Scientist: The target is a bacterial transcriptional regulator: MANEICPVRDVIARISDKWSILSIYALGAYGKLRFSELIHKIDGISHRMLTVTLRNLEGDGYIKRTVYAEVPPRVDYELTELGRSLMQELSGIIGWAEKNGKEILAFRNKK

The starting binder is a nanobody, numbered sequentially along its chain: QVQLVESGGGLVQPGRSLRLSCAASGYTGEIRFAAWYRQAPGKQRELVASIFSSGKAFYADSVKGRFTISRDNGKNTVYLQMNSLKPEDTAVYYCNVNGRKYWGQGTQVTVSS

Computed backbone of the complex, before any changes:
């Protein structure tokens, strides 16, 4: 018997890390970006981590990678329609975090 | 049926201002994200500005400092204030909400002397 993957658990697991969330957010907020621009928009991400993150997001259909014949070659990333719909759902959580972050940090720092 | 209506475009001289509006009629869900895109002849559509439900806004480098995206609280209306317009800003401007289903018909902005 083939194992049936729970779609909810699988989808959540593959996007629940901070780098996936922040990459989707950056591409939603700024639109089409190059790898080097994503590095600057996502504070603290390494080149290796962004590479893995973008590969996973592309593999699940949230982003598309476009190569332009330039010197040096230009590679752009952007959200697909599916990726934009996911970004919309994530934007509520991100907005909530932006509004409540100081309060959360204050609680965390209490003894 | 959801419809997006862009308005406020026109022909203006360089250095002048325009304010674009996007009204979403028939929409009953929460708008959590809105954006303005533009497409010049022979070029790909590009995102110009975006705004999230928190009020946080983002801009393409080519328009930062000149354009301001905003939304009316409690209304399904999004605005783009365009100052210091340049001929390079000439394009059809499109509104998009929620990133998926709700595209407007566009409004033409032409900047020329």
């Amino acid at each position: 018997m083939a194992n049936e993957i729970c779609p909810v658990r699988d989808v959540i697991a593959r996007i629940s890390d901070k780098w996936s969330i922040l990459s989707i957010y950056a591409l939603g907020a700024y639109g089409k970006l190059r790898f080097s621009e994503l590095i600057h928009k996502i504070d603290g991400i390494s080149h290796r981590m962004l590479t893995v993150t973008l590969r996973n997001l592309e593999g699940d259909g949230y982003i598309k990678r476009t190569v332009y014949a330039e010197v040096p070659p230009r590679v752009d990333y952007e959200l697909t329609e599916l990726g934009r719909s996911l970004m919309q759902e994530l934007s509520g959580i991100i907005g909530w975090a932006e509004k409540n972050g100081k309060e959360i940090l204050a609680f965390r720092n209490k003894k | 049926q959801v419809q997006l209506v862009e308005s406020g475009g026109g022909l203006v001289q360089p250095g002048r201002s325009l304010r674009l509006s996007c009204a979403a009629s028939g929409y009953t869900g929460e708008i959590r994200f809105a954006a303005w895109y533009r497409q010049a002849p022979g070029k790909q559509r590009e995102l110009v500005a975006s705004i999230f439900s928190s009020g946080k806004a983002f801009y393409a480098d080519s328009v930062k400092g000149r354009f301001t995206i905003s939304r009316d609280n409690g209304k399904n209306t999004v605005y783009l204030q365009m100052n210091s317009l340049k001929p390079e800003d000439t394009a059809v401007y499109y509104c998009n909400v929620n990133g998926r289903k709700y595209w407007g018909q566009g409004t033409q902005v032409t900047v020329s002397s």

How does it sit?

Colleague: Mostly against the target's helices. In CDR2, the binder's Phe52 and Phe58 cover target Tyr25 and Ala29, while Ser54 and Lys56 reach target Glu98. CDR1 and CDR3 flank target Gln88, and framework Gln44 hydrogen-bonds to target Lys32 and Tyr68. All structures and outcomes here are computed, not measured.

Scientist: Could F58V/R100H boost affinity in the first round?

Colleague: No, predicted binding falls sharply, with no reliable pose. Phe58 covers target Tyr25, Ala29 and Tyr30, and Arg100 in CDR3 hydrogen-bonds to target Ser85. Both replacements have less reach, so either could be responsible.

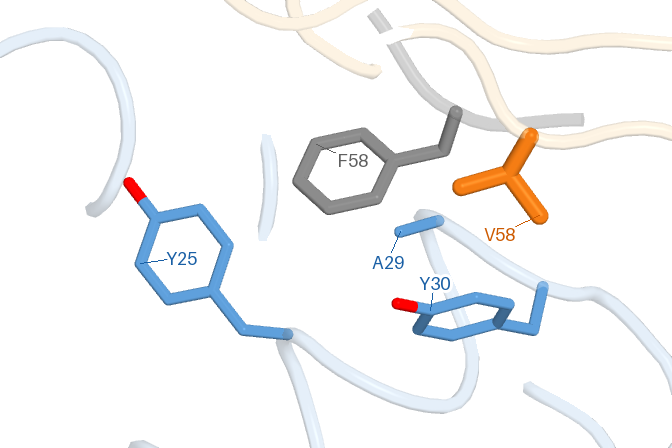
F58V beside target Tyr25, Ala29 and Tyr30, with the old side chain gray, the new one orange and target residues blue. The close-ups each come from a single predicted structure, whose polar contacts are dashed; only those that persist from model to model count as bonds in the text.

Scientist: Would F52V disrupt binding?

Colleague: Yes, predicted binding weakens and the pose becomes uncertain. Phe52 spans target Tyr25, Ala29, Met87 and Ser91, a largely hydrophobic patch that valine is probably too short to bridge.

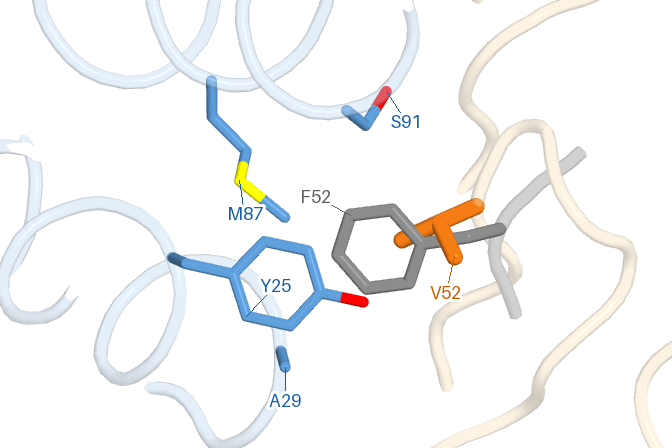
F52V with target Tyr25, Ala29, Met87 and Ser91.

Scientist: Does N98S/G99S, in CDR3, reduce binding?

Colleague: No, predicted binding holds. Ser98 only grazes target Gln88, where asparagine rested, and Ser99 loses glycine's backbone hydrogen bond to target Arg84. Binder Asn96 bonds to Arg84 instead, perhaps compensating, though Gln44 and Arg100 also lose hydrogen bonds. With no gain, the starting design remains the parent.

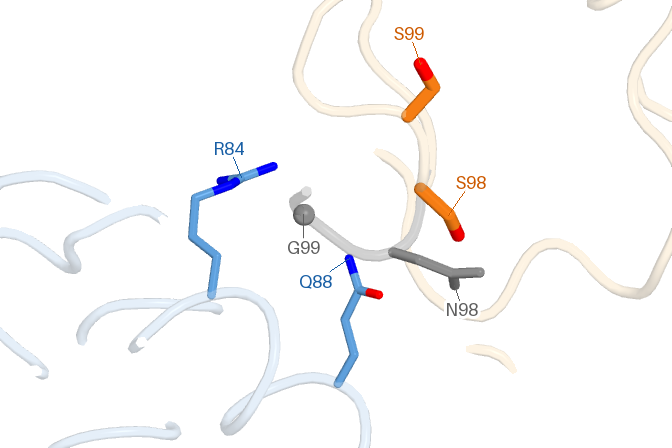
N98S/G99S with target Arg84 and Gln88.

Scientist: Is the Y27L/F52Y variant a stronger binder?

Colleague: No, it is predicted to be weaker. Position 27 in CDR1 loses a marginal contact with target Gln88. Tyr52 hydrogen-bonds to the target's Gly28 backbone but leaves Tyr25 and Ala29, while binder Ser50 and Arg100 lose their hydrogen bonds. The added hydroxyl may pull the ring out of place.

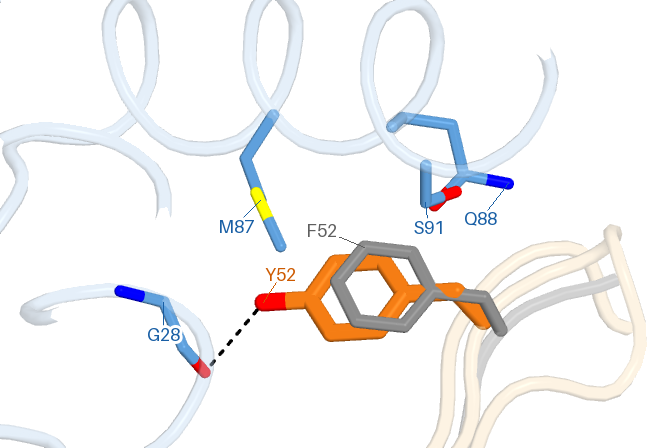
F52Y with target Gly28, Met87, Gln88 and Ser91, the old binder laid onto the new pose.

Scientist: Could F52Y/N98Q improve binding?

Colleague: No, it is predicted to reduce binding severely, and no dependable pose emerges. Glutamine lengthens the side chain lying against target Gln88, and tyrosine again adds a polar tip to the ring by Met87. Both tyrosine variants fare poorly, but neither isolates that mutation.

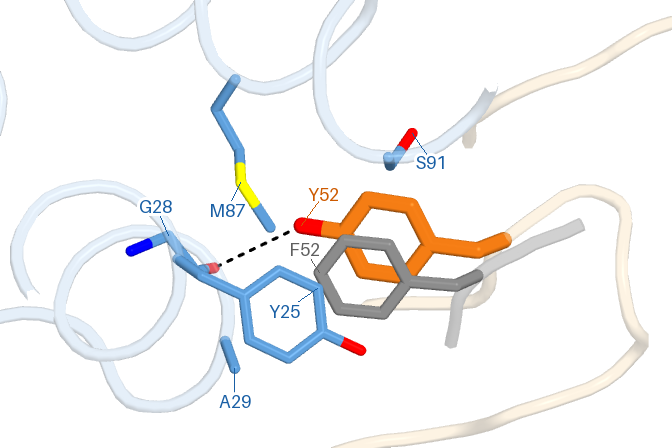
F52Y with target Tyr25, Gly28, Ala29, Met87 and Ser91.

Scientist: Would G99Q disrupt binding?

Colleague: No, it enhances predicted binding and becomes the parent. Glycine offers only a backbone bond to target Arg84, whereas glutamine lies along Arg84 and Gln88, probably filling unused space. Binder Asp61 gains a salt bridge to target Lys41, although binder Arg32 loses its own to Glu89.

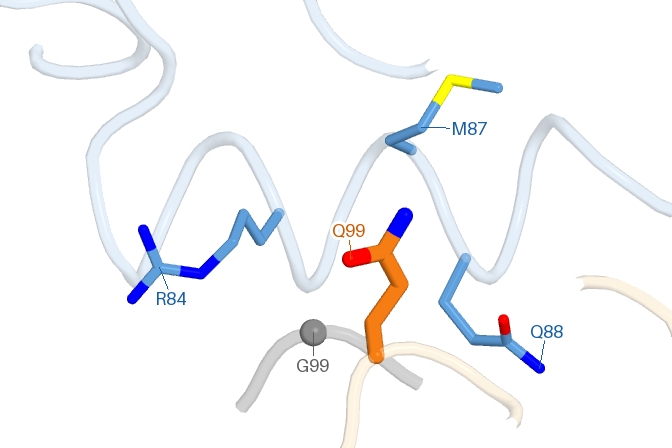
G99Q with target Arg84, Met87 and Gln88.

Scientist: Does F58L/Y59V reduce binding?

Colleague: Yes, drastically, by prediction, and the pose is unresolved. Leucine stays hydrophobic but lacks the flat ring that Phe58 sets against target Tyr25 and Tyr30. Neighbouring binder Tyr59 only brushes Tyr30, though it could support the binder's fold.

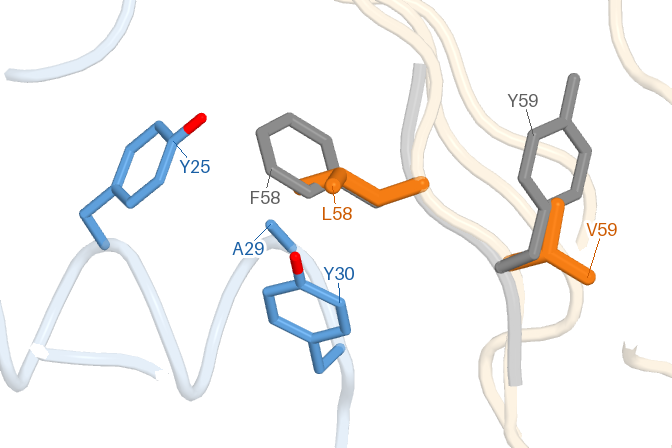
F58L/Y59V with target Tyr25, Ala29 and Tyr30.

Scientist: Is the F33N/Y59I variant stronger?

Colleague: No, it is modelled as much weaker, without a trustworthy pose. Phe33 in CDR1 lies over target Gly28, where the absence of a side chain lets a ring approach closely. Small, polar asparagine may cover it poorly, but Tyr59 changes too.

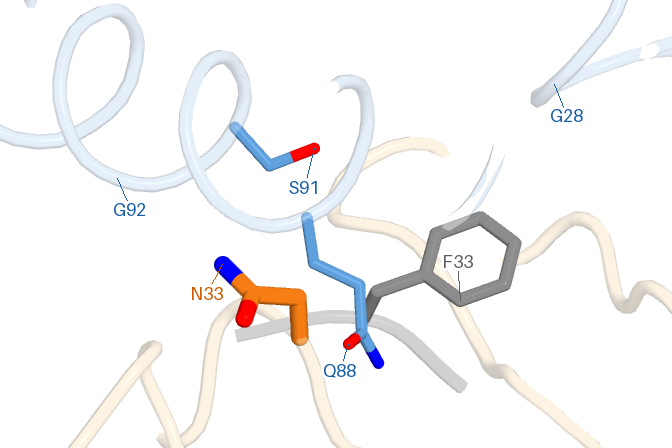
F33N with target Gly28, Gln88, Ser91 and Gly92.

Scientist: Could F52L boost affinity?

Colleague: No, it is expected to reduce binding. Leucine keeps target Tyr25 but gives up Ala29, Met87 and Ser91, and binder Phe33 picks up Met87. Taken with the valine result, this suggests that position 52 needs the ring's breadth as well as hydrophobicity.

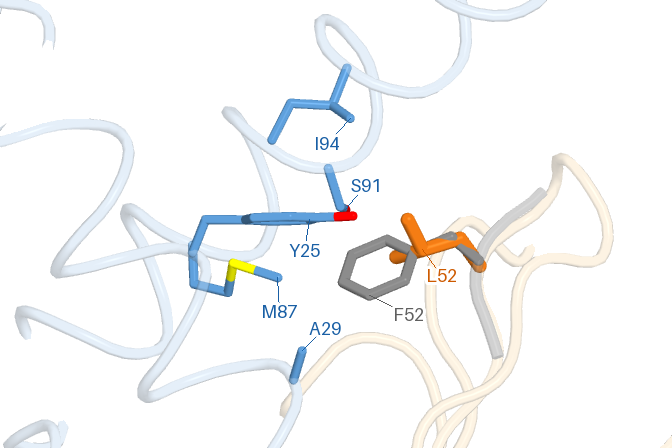
F52L with target Tyr25, Ala29, Met87, Ser91 and Ile94.

Scientist: Would S53P/Y59L disrupt binding?

Colleague: Yes, predicted binding is badly disrupted, leaving no convincing pose. Ser53 and Tyr59 hardly reach target Gly95 and Tyr30, respectively, so lost contacts explain little. Proline restricts the backbone and might distort CDR2 beside Phe52.

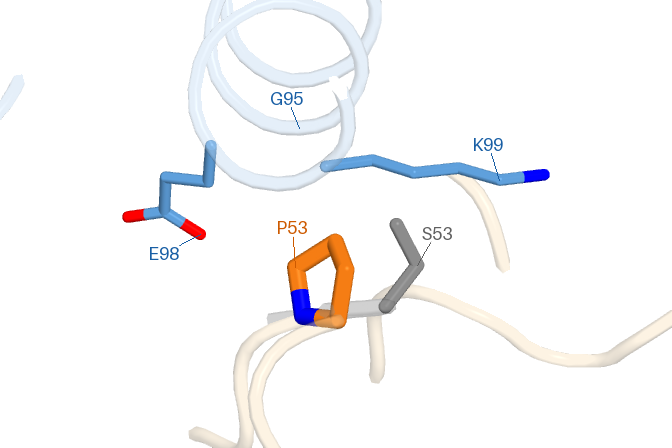
S53P with target Gly95, Glu98 and Lys99.

Scientist: Does S50Y reduce binding?

Colleague: Yes, the predicted loss is large, and the binder finds no settled position. Ser50 in CDR2 hydrogen-bonds to the backbone of target Ala29. At such close range, there is probably no room for a tyrosine ring.

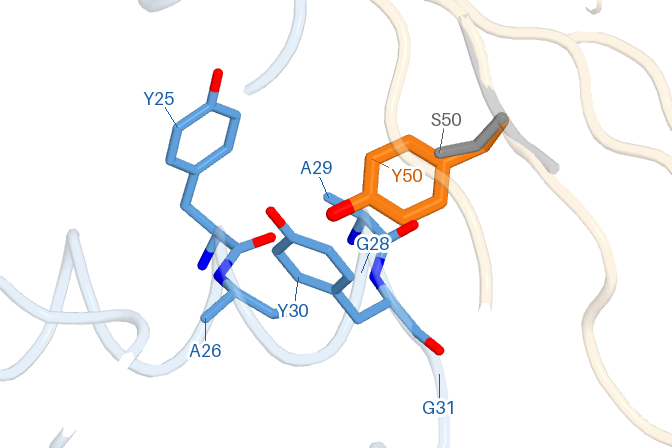
S50Y with target Tyr25, Gly28, Ala29 and Tyr30, the variant laid onto the earlier design's pose.

Scientist: Is the R32S/K56N variant stronger?

Colleague: No, it is expected to be weaker. Arg32 skims target Gln88, Glu89, Ser91 and Gly92, while serine skims only Gln88. Asn56 gains a hydrogen bond to target Glu98, but binder Asn98 loses one to Gln88. Removing positive charges near target glutamates may be the cost.

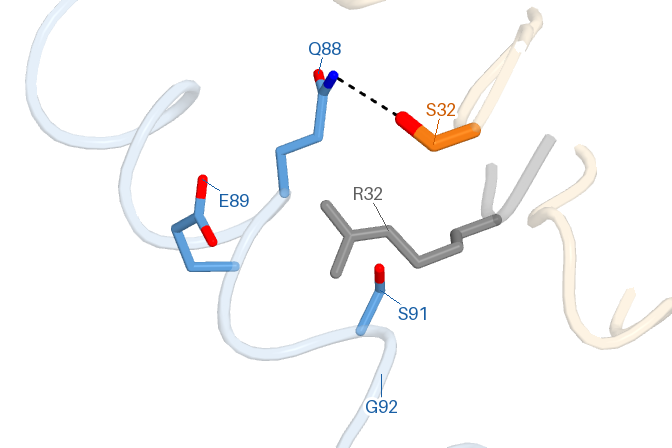
R32S with target Gln88, Glu89, Ser91 and Gly92.

Scientist: Could S50F/Y59L improve binding?

Colleague: No, it cuts computed binding steeply, with no credible pose. Phenylalanine cannot make serine's hydrogen bond to target Ala29 and probably crowds the site, as tyrosine seems to. Replacing binder Tyr59 may add to the loss.

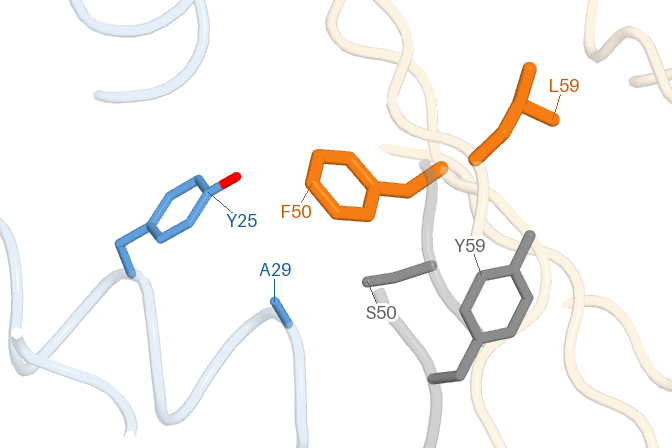
S50F/Y59L with target Tyr25 and Ala29.

Scientist: Would S53G/Q99W disrupt binding?

Colleague: No, predicted binding improves, making this the new parent. Trp99 keeps glutamine's contacts with target Arg84 and Gln88, extends to Gly28, Met87 and Ser91, and hydrogen-bonds to the Gly28 backbone. Its broad ring with an NH donor seems well suited there, though binder Phe52 loses Ser91. Gly53 makes no lasting contact but could help by relaxing the loop, so the credit is uncertain.

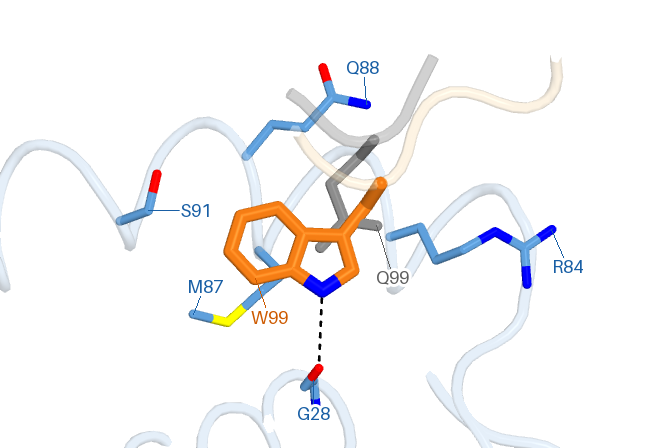
Q99W with target Gly28, Arg84, Met87, Gln88 and Ser91.

Scientist: Does K56R/R100K reduce binding?

Colleague: No, binding is predicted to stay level, so the parent stands. Both mutations preserve positive charge. Position 56 still just brushes target Tyr25, and Lys100 turns a faint contact with target Gln88 into a hydrogen bond, without evident benefit.

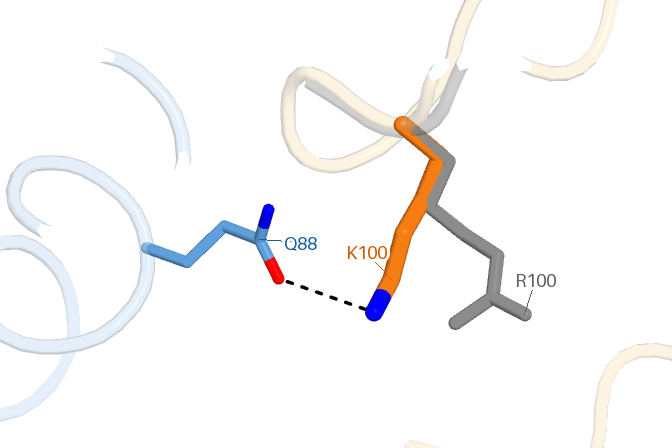
R100K with target Gln88.

Scientist: Is the K56R/K101N variant stronger?

Colleague: Yes, it is predicted to be stronger and becomes the parent. Arg56 remains marginal against target Tyr25, and Asn101 in CDR3 gives up lysine's salt bridge to target Glu81. Those contacts don't explain the gain. Binder Arg100 now hydrogen-bonds to target Gln88, so CDR3 may have settled differently.

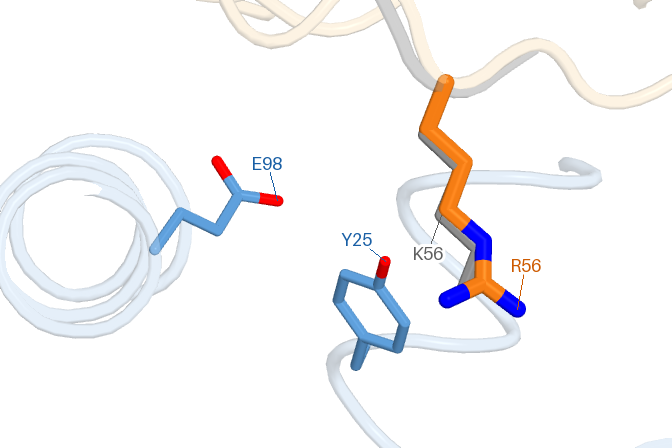
K56R with target Tyr25 and Glu98.

Scientist: Could F58M/R100Y boost affinity?

Colleague: No, it lowers modelled binding greatly. Met58 retains target Ala29 and Tyr30 but loses Tyr25, and Tyr100 trades arginine's hydrogen bond to target Gln88 for a backbone bond to Arg84. Despite some new contacts, binder Phe52 leaves Met87, Ser54 leaves Glu98 and Asp61 leaves Lys41, suggesting that the whole interface shifts.

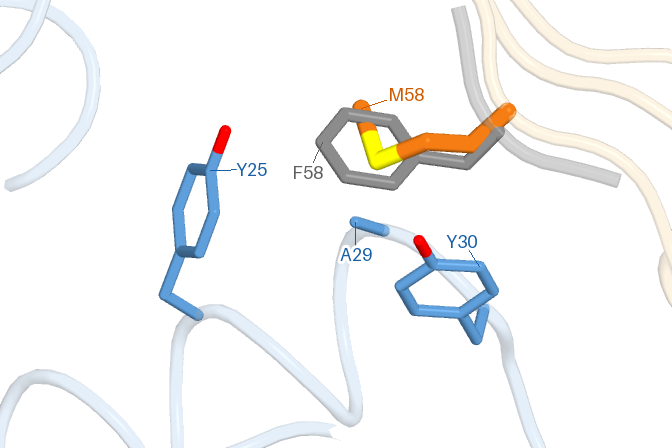
F58M with target Tyr25, Ala29 and Tyr30.

Scientist: Would R32K/F58E disrupt binding?

Colleague: Yes, heavily, according to the prediction, and the pose is in doubt. Lysine keeps the charge but lacks the flat end of Arg32, which now rests on target Ser91 and Gly92. Glutamate would put a charge against target Tyr25, Ala29 and Tyr30, probably the greater penalty.

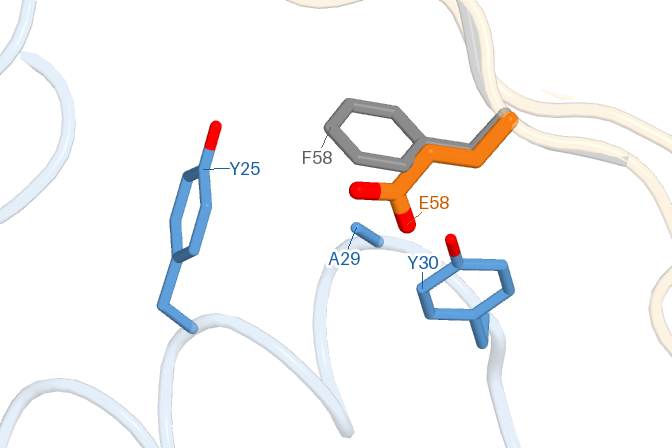
F58E with target Tyr25, Ala29 and Tyr30, the variant laid onto the earlier design's pose.

Scientist: Does R32F/F58W reduce binding?

Colleague: Yes, predicted binding drops a long way, with no firm pose. Phe32 removes the charge and flexibility beside target Ser91 and Gly92. Trp58 stays aromatic but may be too bulky for the space by target Tyr25 and Tyr30.

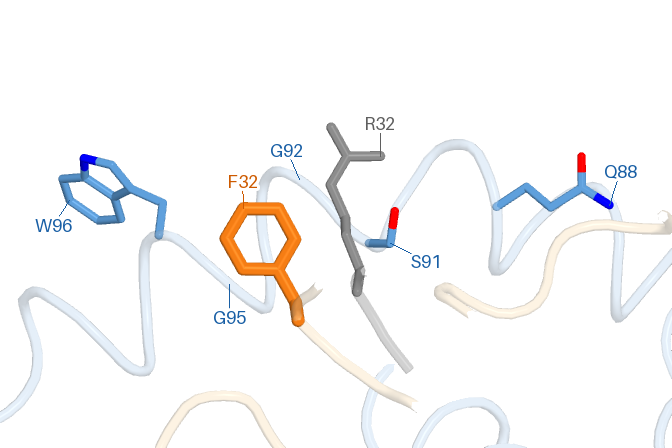
R32F with target Gln88, Ser91, Gly92, Gly95 and Trp96.

Scientist: Which design comes out best?

Colleague: The one carrying S53G/K56R/G99W/K101N relative to the start. It is predicted to bind far better, with a confidently modelled interface: QVQLVESGGGLVQPGRSLRLSCAASGYTGEIRFAAWYRQAPGKQRELVASIFGSGRAFYADSVKGRFTISRDNGKNTVYLQMNSLKPEDTAVYYCNVNWRNYWGQGTQVTVSS

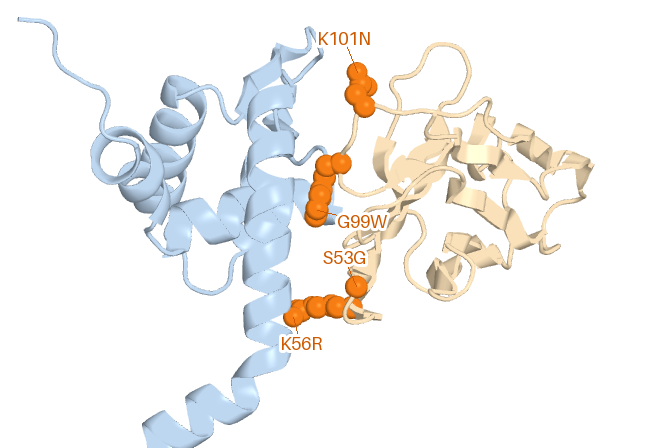
The final complex, with the target pale blue, the binder pale orange and side chains that differ from the start as orange spheres.

Scientist: So what does this target want from a binder?

Colleague: The predictions favor well-fitted aromatic rings over its helices. That means Phe52 across target Tyr25, Ala29 and Met87, Phe58 against Tyr25, Ala29 and Tyr30, and Phe33 over Gly28. At binder position 99, they favor a large side chain along target Arg84 and Gln88, with tryptophan in the best design. Position 50 should stay small and able to bond to the target's Ala29 backbone.

Around that core, the best model keeps binder Arg32 on target Ser91 and Gly92, and Arg100 on Gln88, where lysine also seems tolerated. Binder Gln44 bonds to target Lys32 and Tyr68, Ser54 to Glu98, and Asp61 to Lys41, despite the like charge of nearby Glu37.

The clearest things to avoid are bulk at binder position 50 and smaller aliphatic residues at 52. Every replacement of binder Arg32, Phe33, Phe58 or Tyr59 also fares poorly, as do tyrosine at 52 and proline at 53, but each comes with another mutation, so those warnings are less certain.